User: A tyrosine in a glycine- and proline-containing loop marks the site on this bacterial SPOR domain-containing protein. The binder is a nanobody.

Target: MPDAVKSRYVIQLERPGERVDMEFVRALLGGTGVELDAEYGPVPVNPGLGRFVVRGFASPEARALAERIPGIKFFADARQQPVD

Starting binder: QVQLVESGGGSVQAGGSLRLSCAASGNTSNIVLMGWFRQGPGKEREGVASILLDVGLTYYTDSVKGRFTISQDNAKNTIYLQMNSLKPEDTAMYFCAGVDKSYGPKRYYGEIRYWGRGTQVTVSS

In silico complex, binder last:
């Protein structure tokens, strides 16, 4: 079986009350097969809600496993359509 | 070194609109997130809106959703905050903030590295 194709994602974490660093993210996602981009540490997109973003690569299987974790959402790593 | 300079603050009556700008200058190529925080009198500073610059994903605090819009002009290294339907509760000093992905070998998360000096927004009834 060839390896599944991996796509690049913006991976959003919402973990209120947690200290979110790269070690935390690695532990949270470590069993899923997501390959984190170590050059892109957790970015505080909404720190009051505990919402952070990392980047990584995932096969469809790895994404499905990761999305079962509470507070995890995946977005395409591509330009989003601006509102205005 | 990065500098963030806000503009567009002022006084307006409730229901009015203002547009804030934040221009980034210096070594901006590693800035991955820009956004707005505000601090009202006697209150803690709170996040208002942010944008991931490369993909354009936007985030808002609940109290401004539907009234405020964050946007960017990549050619000018500038973000904007369009503030509509302003309320007296929106009165605050508004700060531009930025996150630099290349901050040292320890990737400090949750810490916003760059702050502007702020621009005052005052909404009267």
């Amino acid at each position: 079986m060839p390896d599944a194709v991996k796509s690049r994602y913006v991976i959003q974490l919402e973990r209120p009350g947690e200290r979110v660093d790269m070690e935390f993210v690695r532990a949270l996602l470590g069993g899923t097969g997501v390959e984190l981009d170590a050059e892109y540490g957790p970015v505080p997109v909404n720190p009051g809600l505990g919402r952070f973003v990392v980047r990584g690569f995932a096969s469809p299987e790895a994404r499905a496993l990761a999305e079962r974790i509470p507070g995890i959402k995946f977005f395409a790593d591509a330009r989003q359509q601006p509102v205005d | 070194q990065v500098q963030l300079v806000e503009s567009g603050g002022g006084s307006v009556q409730a229901g009015g609109s203002l547009r804030l700008s934040c221009a980034a200058s210096g070594n901006t190529s590693n800035i991955v997130l820009m956004g707005w925080f505000r601090q009202g009198p006697g209150k803690e500073r709170e996040g208002v809106a942010s944008i991931l610059l490369d993909v354009g994903l936007t985030y808002y605090t609940d109290s401004v959703k539907g009234r405020f819009t964050i946007s960017q002009d990549n050619a000018k290294n500038t973000i904007y905050l369009q503030m509509n339907s302003l309320k007296p509760e929106d009165t605050a000093m508004y700060f531009c903030a930025g996150v630099d992905k290349s901050y040292g070998p320890k990737r400090y998360y949750g810490e916003i590295r760059y702050w502007g000096r702020g621009t005052q927004v005052t909404v009267s009834s």

How do they meet?

Expert: The structures and binding effects here are all computed, so they may be mistaken. With each chain numbered sequentially, the binder's CDR1 and CDR3 meet that tyrosine, target Y40, and its neighbors, while CDR2 lies across the target's strands. Each variant is compared with the template, the best design so far. Mutations are always in the binder, and the residues they touch are the target's.

User: What about M34->R in CDR1 and R113->L in CDR3? Neither position makes steady contact.

Expert: The pair is expected to hurt. The new side chains also stay off the target, and binder Y109 loses target P42, so the effect may be indirect.

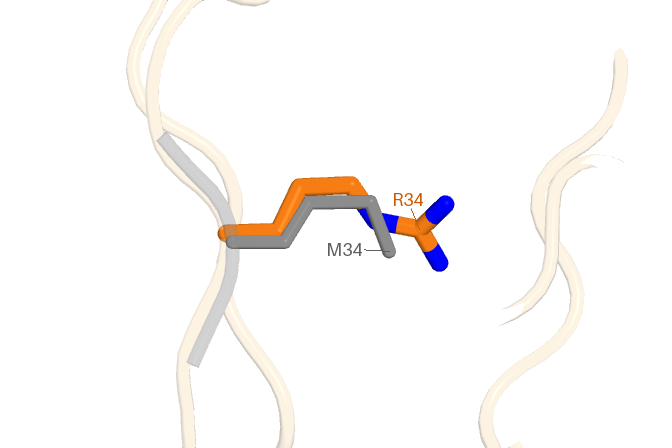
M34->R, with no target residue close enough to draw; close-ups show old side chains gray, new ones orange and target residues blue. Each close-up shows one of several predicted models, with close polar atoms joined by dashes; a bond that most other predictions lack is treated as absent in the text.

User: Take L52->W, Y59->L and G110->M. In CDR2, L52 packs against V10 and V53, while Y59 hydrogen-bonds to Q12 and touches V45 and R51. CDR3's G110 grazes P42 and P44.

Expert: These are expected to hurt badly, and no reliable pose emerges. Tryptophan may crowd the valines, and leucine cannot hydrogen-bond to Q12.

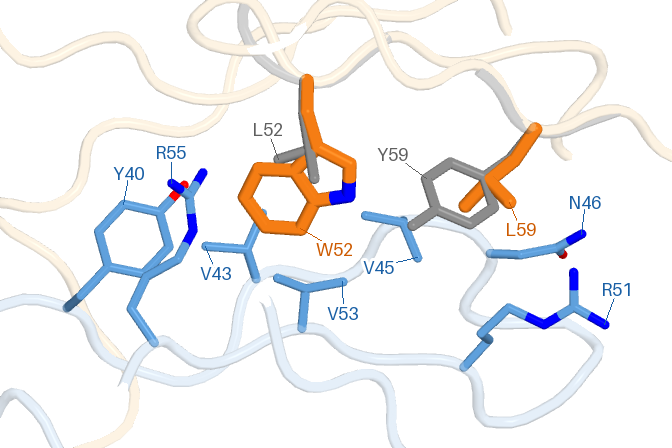
L52->W and Y59->L, overlaid on the template's pose near target V45, R51 and V53.

User: And L52->I, L57->F, K101->S and G110->E? CDR2's L57 touches F75 and Q80; CDR3's K101 touches Y40.

Expert: Expect them to hurt greatly. The binder's placement becomes uncertain, leaving no contacts to say which mutation matters.

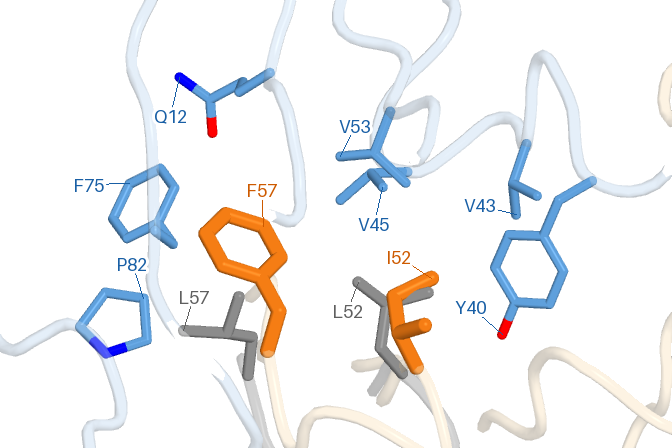
L52->I and L57->F near target V53 and F75.

User: How about S50->F with Y59->L? CDR2's S50 hydrogen-bonds to the V45 backbone.

Expert: This variant is expected to hurt severely and has no dependable pose. Both mutations remove a hydroxyl that bonded to the target, a plausible cause.

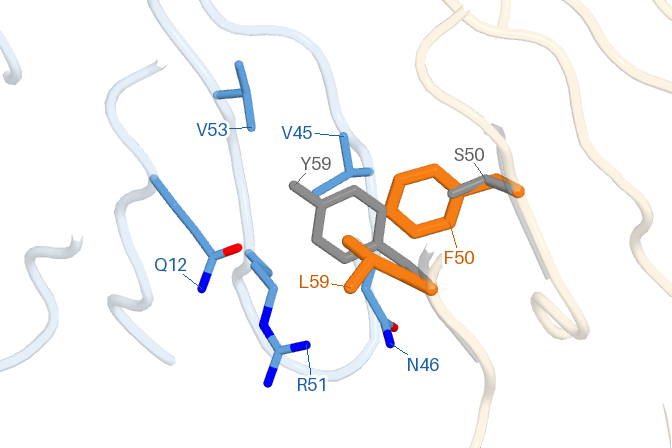
S50->F and Y59->L, overlaid on the template's pose near target Q12 and V45.

User: Consider L33->V, T58->K, R107->S and G110->Y. CDR1's L33 rests on V43 and V45, G110 only brushes the target, and the others make no steady contact.

Expert: Together they are expected to help, and all four enter the template. The pose shifts, and Y110 lies along target Y40, G41, P42 and V43. V33 touches only lightly, K58 and S107 stay clear, and CDR2 loses backbone hydrogen bonds to R79 and Q80. A flat ring suits a glycine-proline surface, which may outweigh those losses, though Y110 is not tested alone.

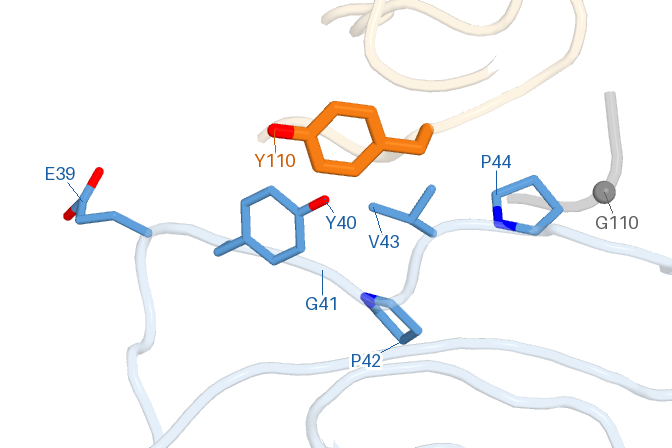
G110->Y beside target Y40 through V43, with the old binder overlaid on the new pose.

User: What of L57->N, P105->R and Y108->F? L57 now touches V10 and F75. In CDR3, P105 has no steady partner, while Y108 packs against E39 and hydrogen-bonds to its backbone.

Expert: They are expected to help and are carried forward. F108 still rests on E39, so the hydroxyl seems dispensable. N57 makes only faint contact, and R105 nothing steady. Elsewhere, the backbone of binder framework residue Y60 gains a hydrogen bond to target R51, which may contribute.

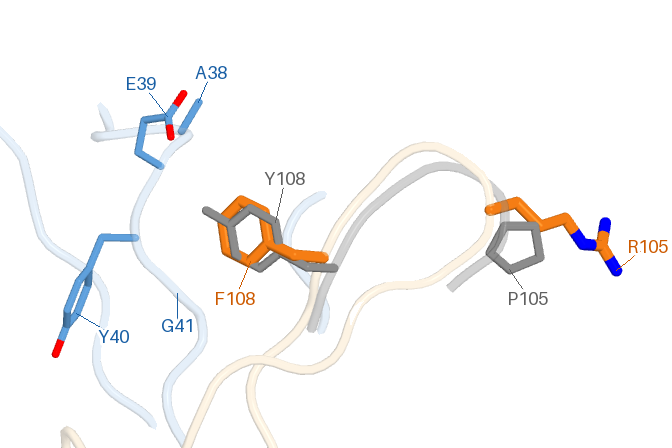
Y108->F and P105->R, with target E39 and Y40.

User: Suppose V33->N, N57->L and Y110->G. V33 now touches V43, N57 grazes V10 and F75, and Y110 covers G41 through V43.

Expert: That is expected to hurt considerably, with no trustworthy pose. Stripping the ring from the target's loop is a likely contributor.

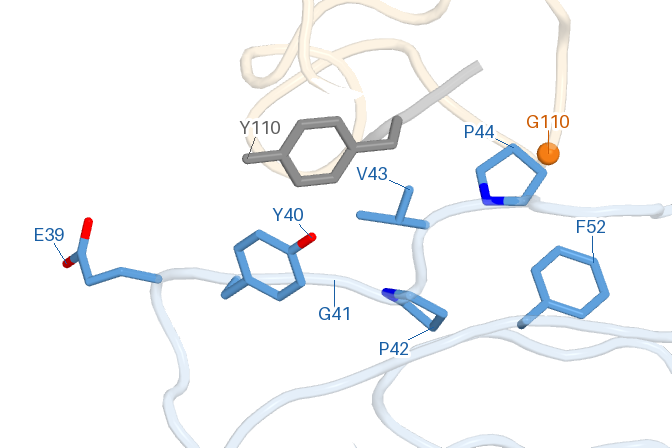
Y110->G, overlaid on the template's pose near target G41, P42 and V43.

User: And S50->E with G56->E? S50 bonds to the V45 backbone, and CDR2's G56 skims Q80.

Expert: Both together are expected to hurt badly; the binder finds no convincing placement. Glutamate may be too long for serine's spot, and the CDR2 turn may need glycine's flexibility.

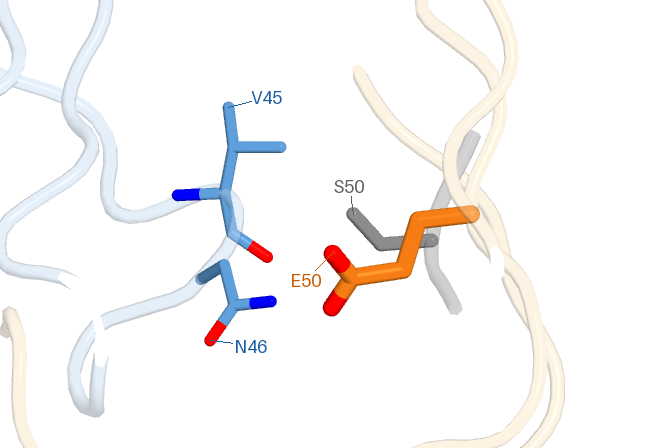
S50->E beside target V45 and N46.

User: What about D54->Y and F108->R? CDR2's D54 forms a salt bridge with R55 and a backbone bond with Q80, and sits near the like-charged D77. F108 touches E39.

Expert: They are expected to hurt greatly, leaving the pose unresolved. Losing the salt bridge may cost more than escaping D77's repulsion saves.

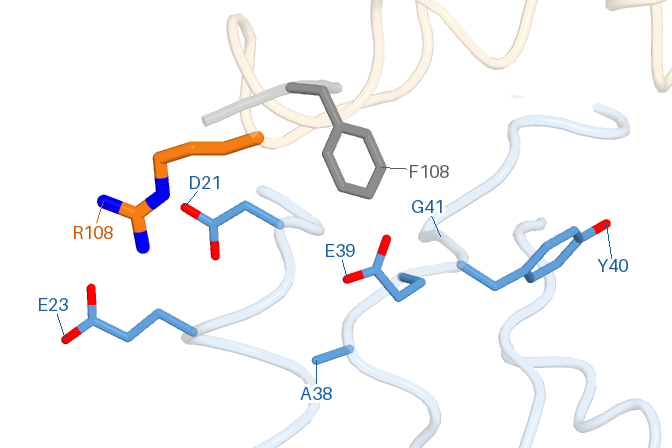
F108->R, overlaid on the template's pose near target E39 and Y40.

User: Take D54->T, G56->F, Y59->H and Y110->W. These positions meet R55, Q80, Q12 with V45, and G41 through V43, respectively.

Expert: The set is expected to hurt substantially. In a shifted pose, W110 still covers the loop, H59 bonds to Q12, and F56 reaches R79. However, T54 cannot form the salt bridge, and binder S50 loses its bond to V45. Those polar losses may outweigh the new packing.

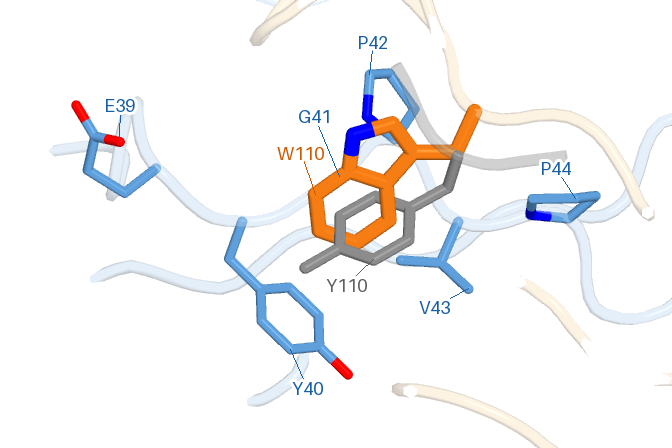
Y110->W along target Y40 through V43.

User: How about G56->P, Y59->A, F108->M and E111->N? Y59 packs against Q12 and V45, and F108 against E39. G56 brushes Q80, and CDR3's E111 brushes P44.

Expert: Expect these to hurt severely, with no credible pose. Alanine probably leaves a gap over the strands, and proline may distort CDR2.

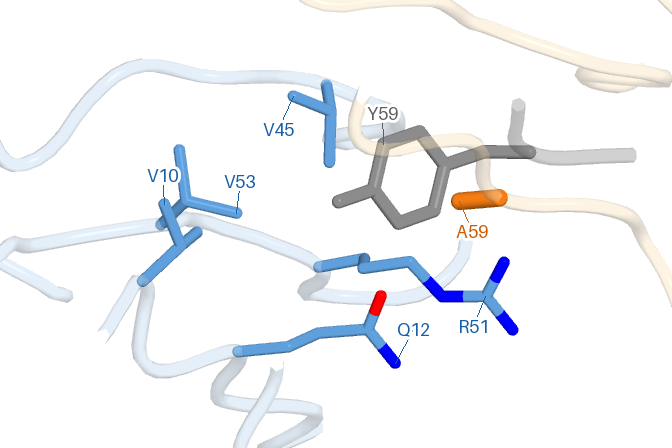
Y59->A near target Q12 and V45.

User: And N57->L with Y59->Q? N57 is scarcely in contact with V10 and F75, and Y59 leans on Q12 and V45.

Expert: This pair is expected to help and joins the template. The restored L57 packs against F75, while Q59 hydrogen-bonds to Q12 and touches V45 and R51. Each seems matched to its neighbor: hydrocarbon against an aromatic ring, amide against amide.

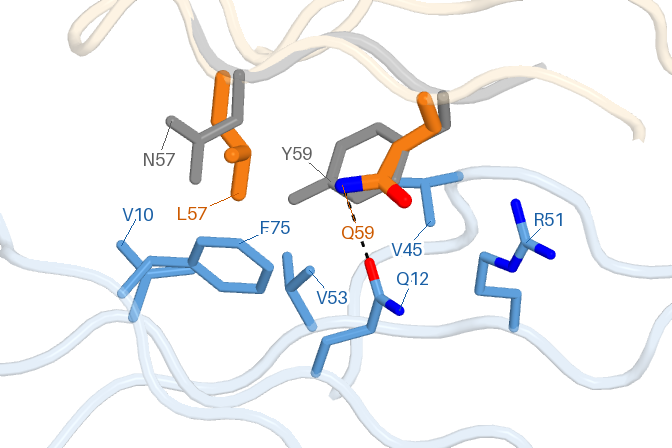
N57->L and Y59->Q near target F75, Q12, V45 and R51.

User: What of Q59->Y with Y110->G? Q59 has those three partners, and Y110 spans Y40 through V43.

Expert: They are expected to hurt badly. Y59 keeps the same partners, but G110 loses hold of the loop. The pose shifts, breaking binder D54's salt bridge to target R79 and binder Y60's bond to target R51. The missing ring looks important, although tyrosine at 59 may share the blame.

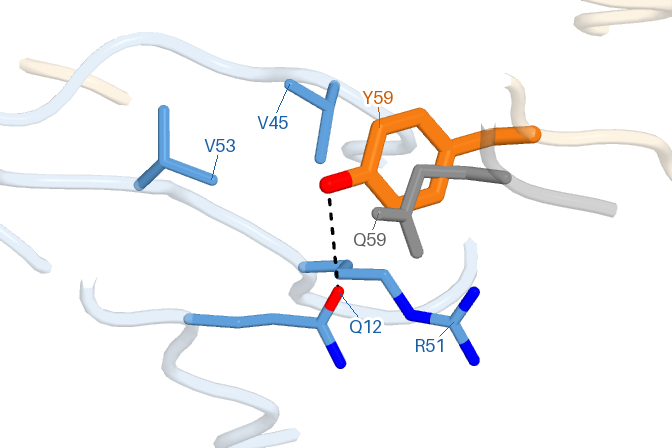
Q59->Y near target Q12, V45 and R51.

User: Consider D54->H, L57->S and Q59->S. D54 now pairs with both R55 and R79, L57 touches F75, and Q59 bonds to Q12.

Expert: This variant is expected to hurt greatly. H54 and S57 make no steady contact, and S59 bonds to R51 instead. CDR2 gives up charge pairing and hydrophobic packing at once, which probably explains the drop.

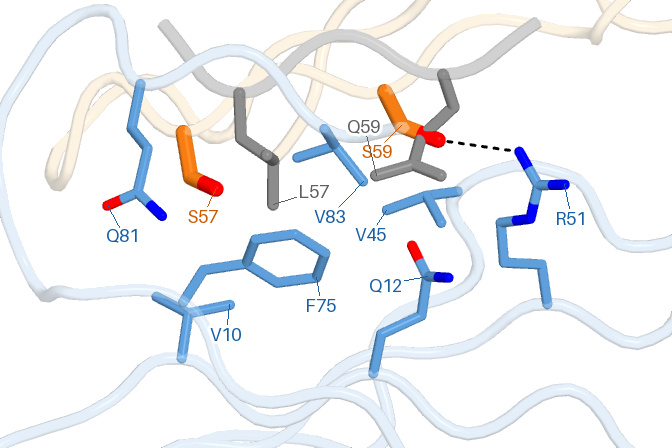
Q59->S and L57->S near target Q12, R51 and F75.

User: Suppose V33->N, Q59->Y, F108->R and Y110->G. V33 grazes V43 through V45, Q59 bonds to Q12, and the two rings cover E39 through V43.

Expert: These are expected to hurt considerably. The pose moves; N33 touches V43 and Y59 bonds to Q12, but G110 has no steady partner. R108 ends up near target R19 rather than pairing with E39, so repulsion may compound the lost packing.

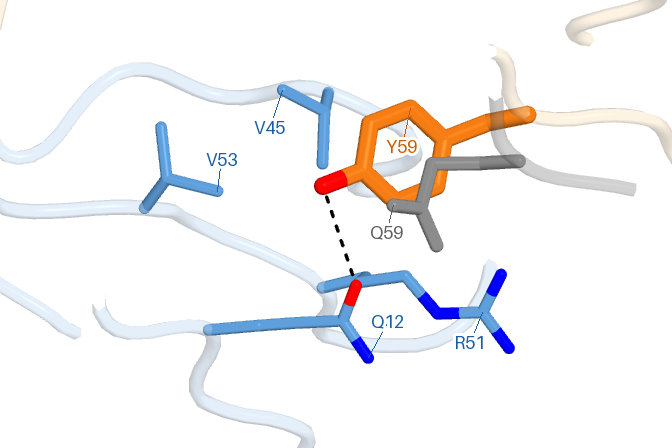
Q59->Y beside target Q12, V45 and R51.

User: And L52->Q with F108->M? L52 sits on V10 and V53, and F108 on E39.

Expert: The pair is expected to hurt. Q52 trades the valines for a hydrogen bond to R55, M108 slips off the target, and binder S50 loses its bond to V45. One polar contact apparently cannot cover those losses.

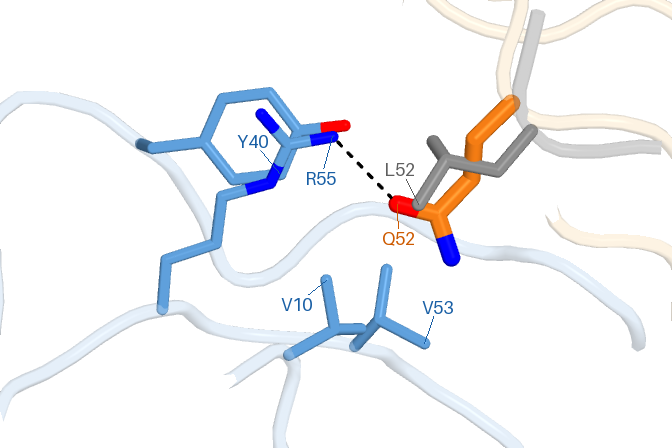
L52->Q near target V10, V53 and R55.

User: What about Q59->Y with F108->G? Q59 meets Q12, V45 and R51, and F108 meets E39.

Expert: Expect this to hurt badly. In a shifted pose, Y59 touches V45 and R51 without bonding to Q12, and G108 makes a backbone bond with target M22. The links to R79 and from Y60 to R51 vanish, as in the other Q59->Y variants, suggesting that glutamine seats CDR2 better.

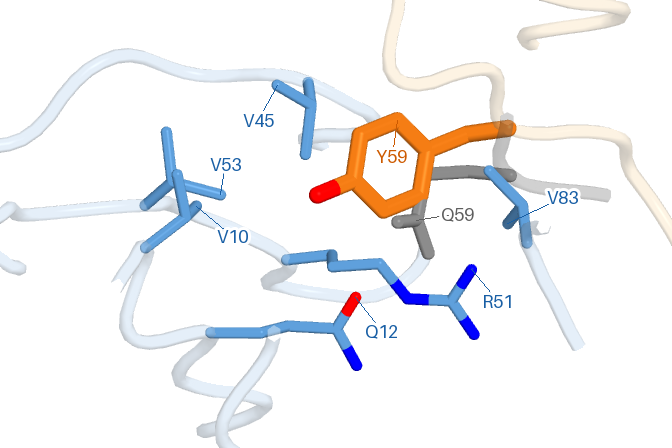
Q59->Y near target Q12, V45, R51 and V53.

User: Which design comes out best, and what does this target want?

Expert: The best is the template established by N57->L and Y59->Q. It has a confidently modelled interface and is predicted to bind far better than the start, differing by L33->V, T58->K, Y59->Q, P105->R, R107->S, Y108->F and G110->Y.

Final binder: QVQLVESGGGSVQAGGSLRLSCAASGNTSNIVVMGWFRQGPGKEREGVASILLDVGLKQYTDSVKGRFTISQDNAKNTIYLQMNSLKPEDTAMYFCAGVDKSYGRKSFYYEIRYWGRGTQVTVSS

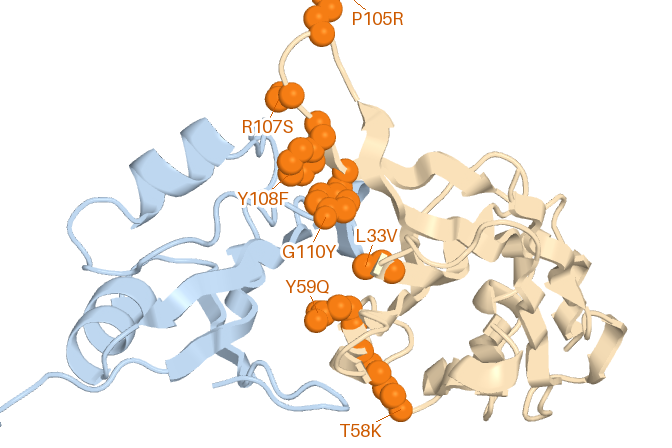
The final complex, with the target pale blue, the binder pale orange and side chains that differ from the start as orange spheres.

The predictions favor two CDR3 rings on the target's loop: tyrosine at 110 across Y40 through V43, and phenylalanine at 108 against E39. In CDR2, they favor a small serine at 50 for the V45 backbone, leucines at 52 and 57 for V10, V53 and F75, aspartate at 54 for R55 and R79, and glutamine at 59 for Q12. They disfavor removing either ring, losing the charge at 54, enlarging 50 or 56, and putting bulky or polar residues at 52. Because the mutations always come in groups, each single-position preference remains an inference.